# Side-chain substitutions in a minibinder against a HEPN domain-containing protein

Target, a HEPN domain-containing protein from Erysipelotrichales: MNNETLFDKAKQNLKVAESIYSTIAINDEAYLNYVGYHIQQALELSIKYMLEMNGVNYPKTHDIDQLIRLANINNVELYLNEYIDDHSEMFSLWEARTRYILNYRLEKRKIERSLTETKSYLDVIEKMISHHLDNDEGLEI

Starting minibinder, 84 residues: SVRYTNAELKEIIRQQHAELGLSDEVLAYALKSFPIHLVPLKDYFRRASAARRRRGRSYTPAEALAALAERIDKYLRVVNNHLQ

Predicted structure:
């Protein structure tokens, strides 16, 4: 429990999203909204973590599109896959719409694709961590 | 070129943390995050070294250390802002 990072929180949100998708949402598609919410949180936290690692302060926002623009302005590589980059506005809307808009429903195929792509993104970050833990390349200036 | 091992980089993080007077929580977070932080750090210095080479210059050891310390200070301050 000590020394959690934003990336630890991102991974927790993805785990929750996957759990809801594979259990409760099987029997009740209204719960796909909660899957979408936790996907948005996983992406938001991962991107904020990458900004931190690049020494970039970010505003208090849930707007993933805004965070990506901030990264671009600061020449920060986020390593986003094409799906996440192309759908950043969609993900930005999920934080509020899934919580507050009555009768709002997310399509199952969109959720399935988003889970796959979000897992893929977090795996990229995880592989970078594992690579540098296993390999003392250091830094050359 | 000037080369630093991971152990040397972590020691520089500890030195800059002490100089900035930041909390133990900031240090723990920064050291845990070091593997990811190394990625943009390498990218930054690859670009900075290329820019110097276009002007016919390389980093001396003193210049490299100063630039590295400056980047690490920036990183620690962002972590600190987050943890406040």
């Amino acid at each position: 429990m000590n020394n959690e990072t934003l990336f630890d929180k991102a991974k927790q949100n993805l785990k929750v999203a996957e759990s809801i998708y594979s259990t409760i949402a099987i029997n009740d598609e209204a719960y796909l909204n909660y899957v979408g919410y936790h996907i948005q949180q996983a992406l938001e936290l991962s991107i904020k973590y990458m900004l931190e690692m690049n020494g970039v302060n970010y505003p208090k926002t849930h707007d993933i599109d805004q965070l990506i623009r901030l990264a671009n302005i600061n020449n920060v590589e986020l390593y986003l896959n094409e799906y996440i980059d192309d759908h950043s506005e969609m993900f930005s809307l999920w934080e509020a719409r899934t919580r507050y808009i009555l009768n709002y429903r997310l399509e199952k195929r969109k959720i399935e694709r988003s889970l796959t792509e979000t897992k893929s993104y977090l795996d990229v970050i995880e592989k970078m961590i594992s690579h540098h833990l296993d390999n003392d390349e250091g830094l050359e200036i | 070129s000037v080369r630093y091992t991971n152990a040397e980089l972590k020691e520089i993080i500890r030195q800059q943390h002490a100089e900035l007077g930041l909390s133990d929580e900031v240090l723990a977070y920064a050291l845990k995050s070091f593997p990811i932080h190394l990625v943009p750090l390498k990218d930054y210095f690859r670009r900075a070294s290329a820019a110097r080479r276009r002007r016919g210059r390389s980093y001396t050891p003193a210049e490299a250390l100063a630039a590295l310390a400056e980047r690490i200070d920036k990183y620690l301050r962002v972590v600190n802002n987050h943890l406040q």

The site had two main parts. On the target's helical surface, a largely hydrophobic patch of Y49, M50, M53, M128 and I129 received binder helix 2, while binder helix 3 lay against target E52 and the loop from G55 to N57. The target's C-terminal tail, from D136 to I141, ended in a short strand that paired with the binder's N-terminal strand. All structures and outcomes described here were predicted by a computational model, and none was measured.

## The tail and the adjoining helix

The first trial, S1N+N6D, made the design far less likely to bind, by the model. In the starting design, binder S1 hydrogen-bonded to target E140, and binder N6 to target D136 and the backbone of G138. The variant could not be placed reliably on the target, so its contacts were unknown. An aspartate may have been repelled by the acidic tail, but the two substitutions were not tested separately. The starting design remained the current lead.

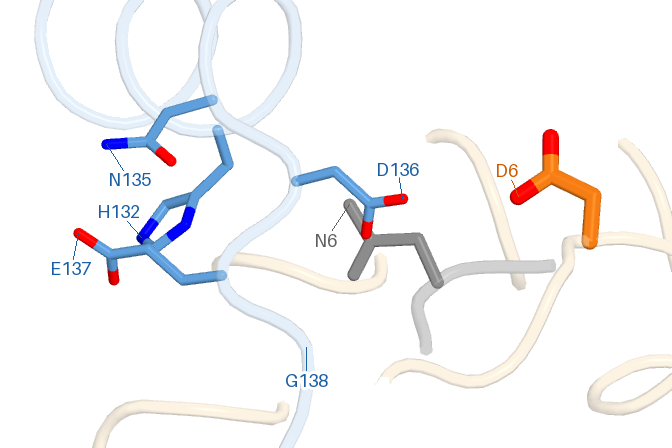
N6D beside target D136, E137 and G138, with the variant laid onto the earlier design's pose and the old side chain in gray, the new one in orange and target residues in blue. These views use one predicted model apiece and draw its polar contacts as dashes; some don't hold up in repeat predictions, and the text doesn't count them.

P35A+R77Q was predicted to bind better and became the current lead. In binder helix 2, P35 had rested on target I129 and L133, and the alanine kept both contacts and added target H132. Binder position 77, in helix 3, had no consistent partner on the target as either arginine or glutamine. Replacing a proline may have allowed a more regular helix, although the gain could be assigned only to the pair.

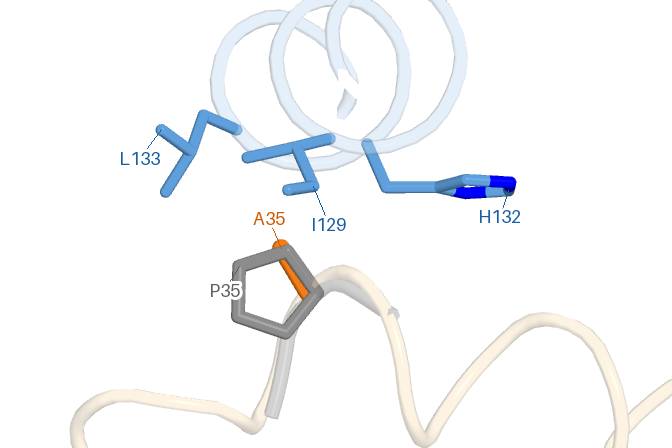
P35A with target I129, H132 and L133.

With L9K, the modelled interaction became much weaker, and the substitution was dropped. The leucine in binder helix 1 had covered target G138 and L139, whereas the lysine made no lasting contact. Hydrogen bonds from binder N6 and H37 to the target backbone also disappeared. A charged side chain was probably a poor partner for the hydrophobic L139.

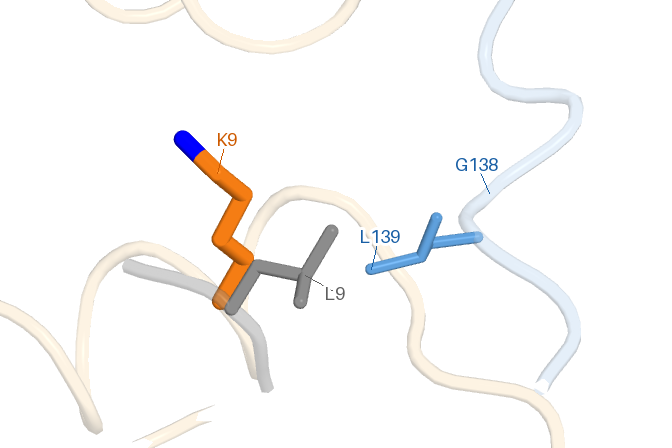
L9K with target G138 and L139.

N6R was predicted to bind far worse than the current lead. The arginine hydrogen-bonded to target H132, N135 and E137, mostly through their backbone, but gave up the asparagine's bonds to target D136 and G138. Binder R3 also lost its bond to the backbone of target E137. Although a positive charge might seem suited to an acidic tail, the short amide's particular geometry appeared to matter more.

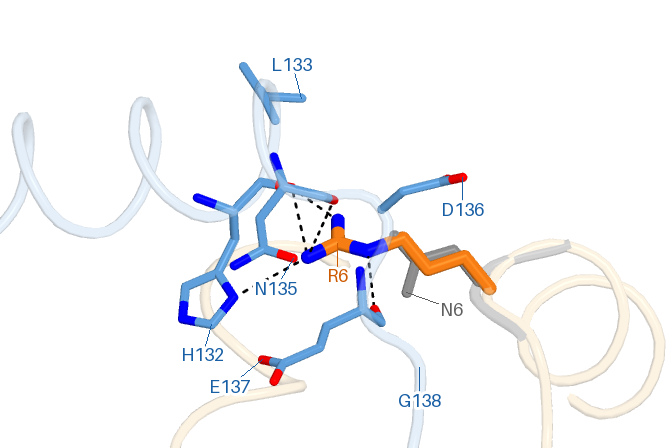
N6R with target H132 and the segment from N135 to G138.

## The helical patch and its rim

P40R made binding less likely, by the model, and was not kept. P40, in binder helix 2, had lain against target M53 and N54. The arginine reached further, to target M50 and E77, and formed hydrogen bonds with N54 and the E77 backbone. Meanwhile binder I36 lost target M50, binder V39 lost target Y79, and binder H37 lost its bond to the backbone of target M53. The long side chain seemed to gain its contacts at its neighbors' expense.

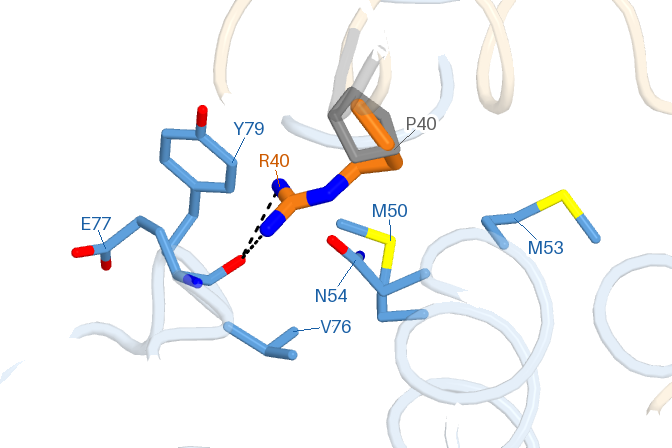
P40R with target M50, M53, N54 and E77.

V78A strengthened the modelled interaction and joined P35A+R77Q in the current lead. The valine in binder helix 3 had touched target E52, G55, V56 and N57. The alanine kept only E52 and G55, while binder N81 gained packing against target N57. A smaller side chain, and one better suited to a helix than the β-branched valine, may have let helix 3 settle more comfortably against this loop.

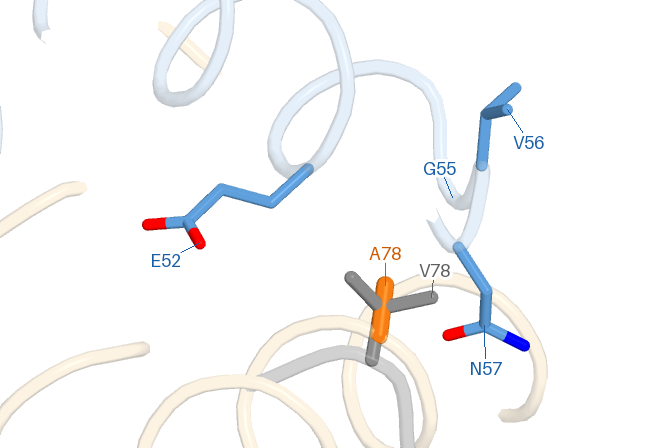
V78A with target E52, G55, V56 and N57.

The S33G variant was predicted to bind far worse and was set aside. From binder helix 2, the serine had hydrogen-bonded to target Y49 and fitted against Y49 and M53. Glycine only grazed them, and binder A35, I36 and V39 each lost some target contact. The likely costs were the missing hydroxyl, a gap in the packing and a more flexible helix.

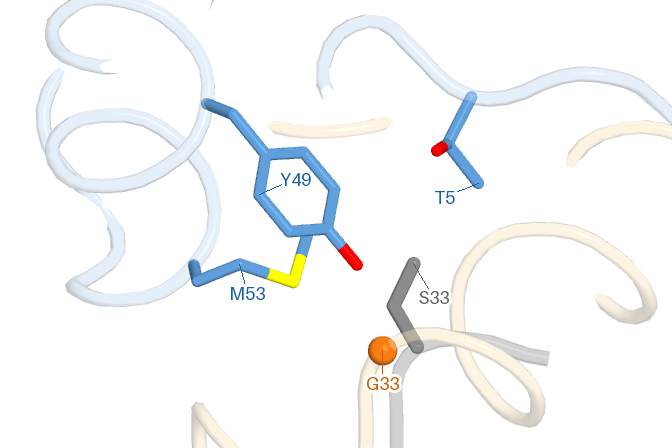
S33G with target T5, Y49 and M53.

## The hydrophobic side of the target strand

F45Y left the design far less likely to bind, by the model, than the current lead. Both rings, projecting from binder helix 2, lay on target L139 and I141, and the only loss was between binder P40 and target M53. These contacts did not explain so large an effect. One possibility was that the added hydroxyl sat in a nonpolar space without a hydrogen-bonding partner.

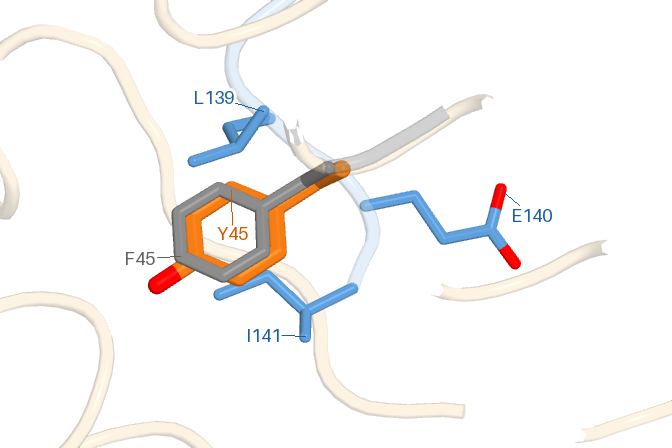
F45Y with target L139, E140 and I141.

L68F greatly weakened the modelled interaction and was discarded. The leucine in binder helix 3 had only brushed target L139 and I141. Phenylalanine made fuller contact with L139, but binder L38 came away from target H132. The larger ring may have crowded the binder's own core, outweighing any benefit at the strand.

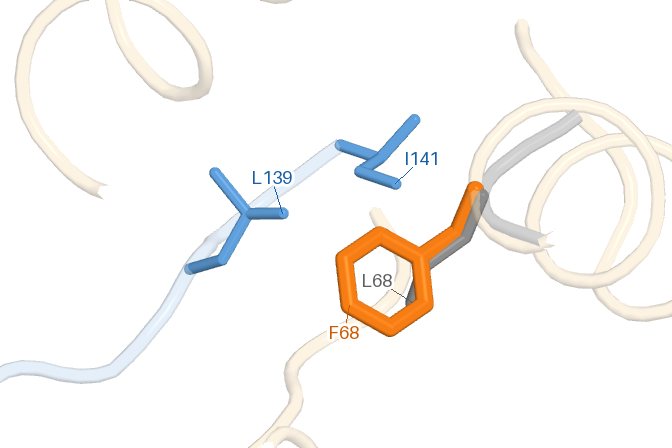
L68F with target L139 and I141.

## The surface around target E52 and N54

A78M was predicted to bind far worse, so alanine was retained. The methionine contacted target E52 and M53 in place of E52 and G55. Changes spread along binder helix 2, where Y29 lost its bond to the backbone of target L6, A35 lost target L133, and I36 lost target Y49. This pattern suggested that the binder had shifted to make room for the longer side chain.

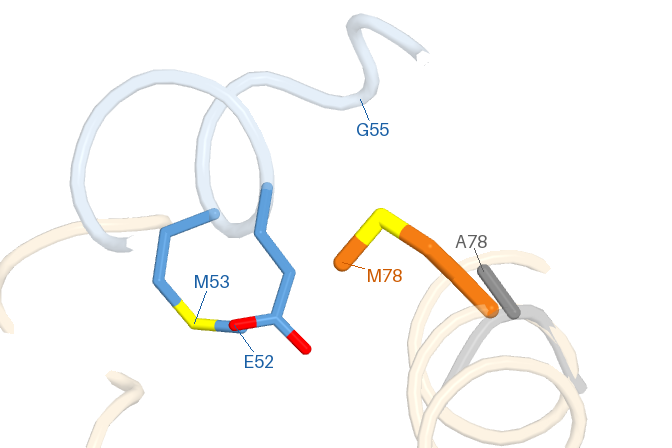
A78M with target E52, M53 and G55, the old binder laid onto the new pose.

After Y29R, binding was far less likely, by the model, and the current lead stood. The tyrosine in binder helix 2 had packed against target T5, Y49 and E52 while hydrogen-bonding to E52 and the backbone of target L6. Arginine kept none of this and made only glancing contact with target E4. Nearby acidic residues apparently could not compensate for losing a rigid ring that supplied both packing and a well-placed hydroxyl.

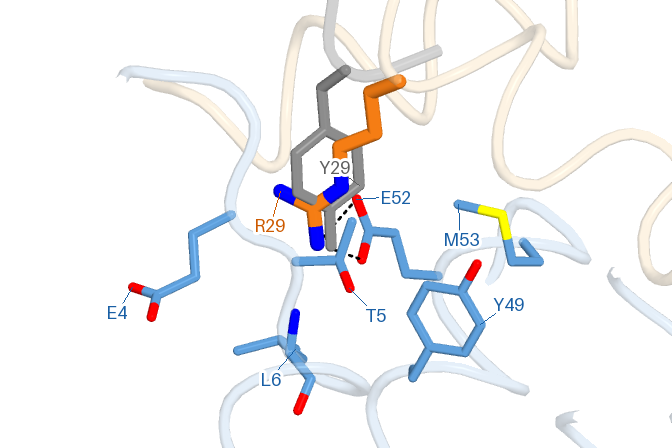
Y29R with target E4, T5, L6, Y49 and E52.

A78K gave a much weaker modelled interaction and was not carried forward. The lysine left target E52 and G55 and merely skimmed target E77, while binder Y29 lost its hydrogen bonds and its packing on target Y49. Together with the valine and methionine results, this implied that binder position 78 had little room for a large side chain, whether charged or not.

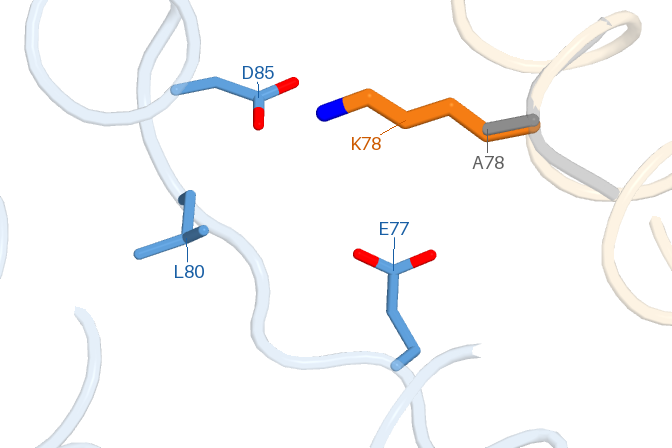
A78K with target E77, L80 and D85, the old binder laid onto the new pose.

P40A was predicted to bind better and was added to the current lead. The alanine kept the proline's contact with target N54 but not with M53. Binder I36 now reached target I125, binder D43 hydrogen-bonded to target Y79, and binder R47 bonded to the backbone of target N75, although binder A35 and N81 lost some packing. Arginine had also removed this proline without benefit, so the gain probably required a residue that was small as well as helix-favoring.

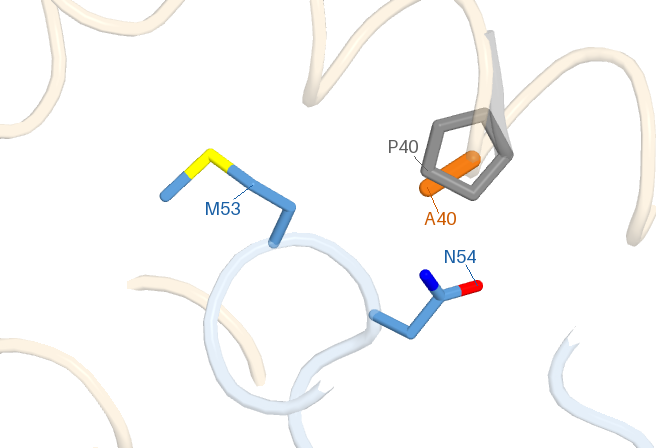
P40A with target M53 and N54.

## Binder helix 2 and the flanking contacts

V39W+L41W made the design far less likely to bind, by the model, and both were dropped. In the current lead, binder V39 sat against target Y79 and M128, and binder L41 against target L139. No dependable arrangement of the complex emerged for the variant. The bulky indole rings may not have fitted, but the trial could not show whether one or both were responsible.

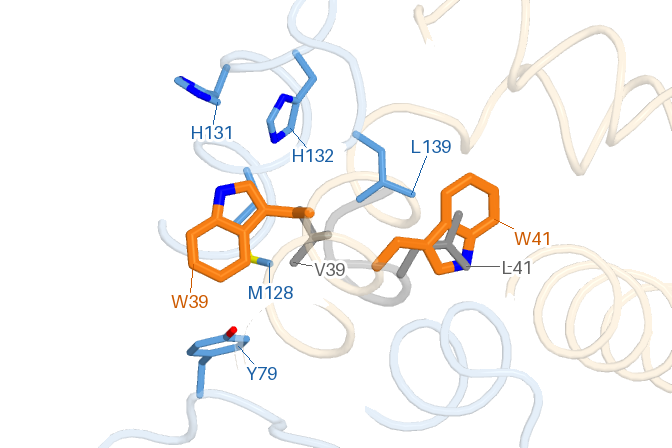
V39W+L41W with target Y79, M128, H131, H132 and L139.

H37F+D43N left the modelled interaction about as strong as before, and the current lead was unchanged. At binder position 37, a hydrogen bond to the backbone of target M53 gave way to packing against that residue, plausibly an even exchange. Binder N43 bonded to target Y79 as the aspartate had, suggesting that this bond did not need a charge.

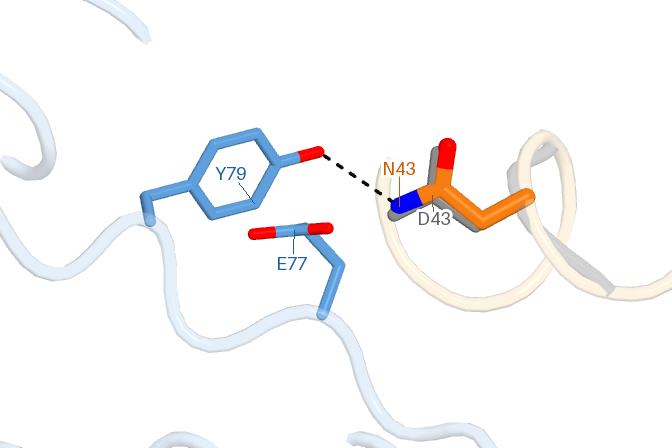
D43N with target E77 and Y79.

L9I was predicted to bind about as well as the current lead and was not adopted. Isoleucine, like leucine, rested on target L139. Set beside L9K, this suggested that binder position 9 needed a hydrophobic side chain but tolerated a change in branching.

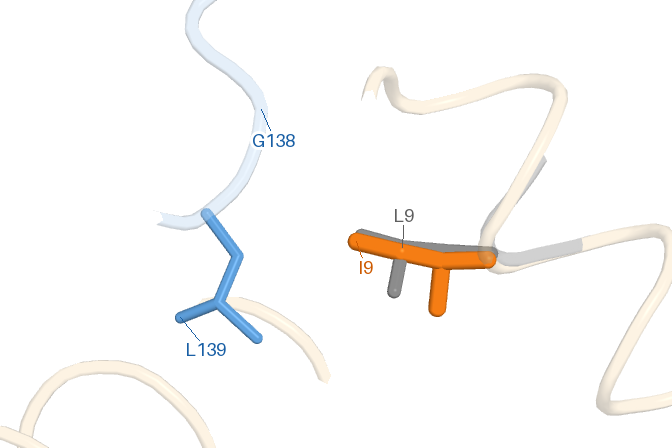
L9I with target G138 and L139.

With L38H+K74Y, binding was about equally likely, by the model, and neither substitution was kept. Binder H38 preserved the leucine's contact with target H132 and added packing and a backbone hydrogen bond at target G138. In binder helix 3, Y74 lay against target G55, which the lysine had scarcely reached. The added contacts brought no clear net benefit, perhaps because they lay at the margins of the interface.

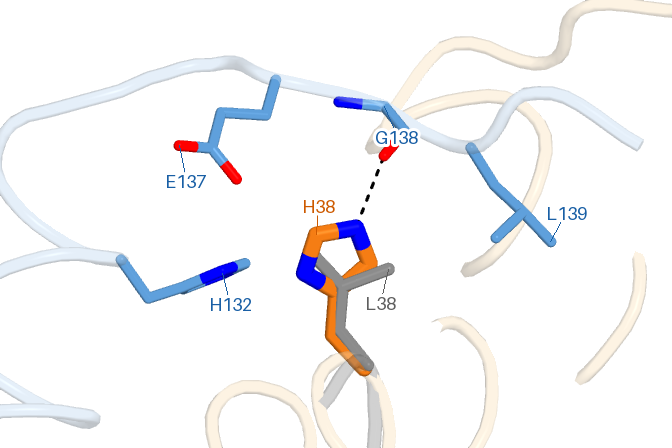
L38H with target H132, E137, G138 and L139.

T5R made little difference to the modelled interaction and was left out. In the loop before binder helix 1, threonine and arginine alike made only marginal contact with target D136 and G138. Binder N6 gained a bond to the backbone of target N135, but the arginine formed no salt bridge with the acidic tail and probably stayed largely in solvent.

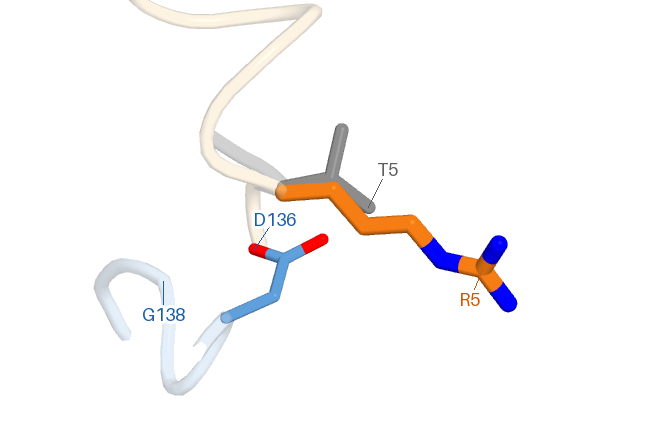
T5R with target D136 and G138.

Predicted binding was essentially unchanged by I36L+K74Y, which did not replace the current lead. Binder L36 touched the same target residues as the isoleucine: Y49, M50, M53, I125, M128 and I129. Binder Y74 again met target G55, while binder A78 lost target E52. The hydrophobic patch appeared to accept either aliphatic isomer, though the leucine was tested only in this pair.

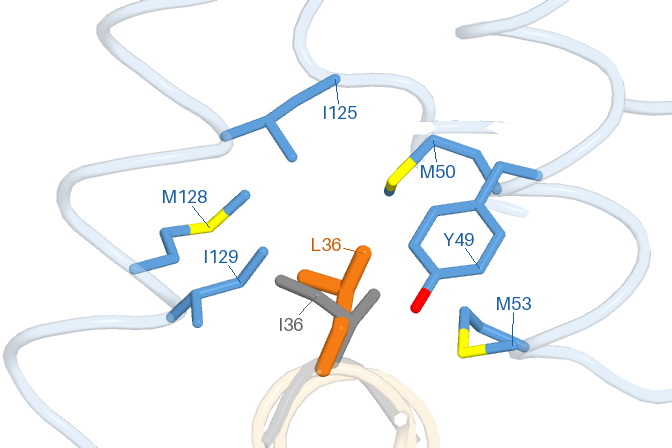
I36L with target Y49, M50, M53, I125, M128 and I129.

## The interface as a whole

The best design carried P35A+P40A+R77Q+V78A and was predicted to bind far better than the starting design, with a confidently modelled interface.

Final sequence: SVRYTNAELKEIIRQQHAELGLSDEVLAYALKSFAIHLVALKDYFRRASAARRRRGRSYTPAEALAALAERIDKYLQAVNNHLQ

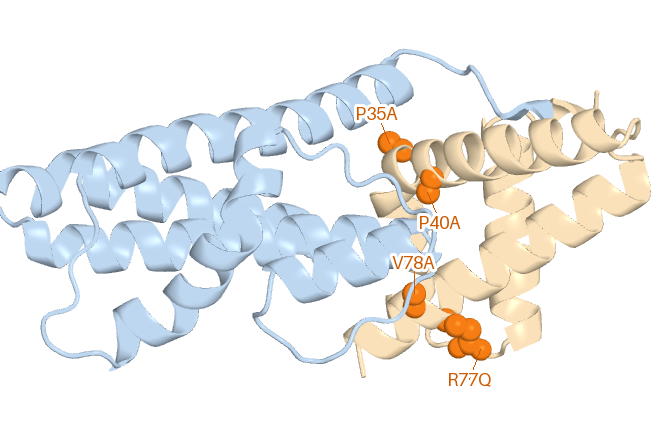
The whole final complex, with the target in pale blue, the binder in pale orange and the side chains that differ from the start as orange spheres.

The predictions favored a binder that held both the helical patch and the tail. On the patch, they favored an aliphatic side chain at binder position 36, a serine at 33 bonded to target Y49, and a tyrosine at 29 that combined packing with hydrogen bonds to target L6 and E52. Alanine was the best residue tried at binder positions 40 and 78, where the helices approached the target closely. It was also favored at 35, although only in combination with R77Q.

At the tail, the favored designs paired the backbone of binder V2 and Y4 with target I141 and L139, and kept an asparagine at binder position 6 for target D136 and G138. They covered target L139 with leucine or isoleucine at binder position 9 and phenylalanine at 45.

The predictions disfavored long, positively charged residues at binder positions 6, 9, 29, 40 and 78, despite the acidic residues around the site. They also disfavored glycine at 33, tyrosine at 45, added bulk at 68 or 78, and tryptophans at 39 and 41 together. Extra peripheral contacts offered little, and the model instead preferred small, helix-forming residues that left the main hydrophobic contacts and hydrogen bonds in place.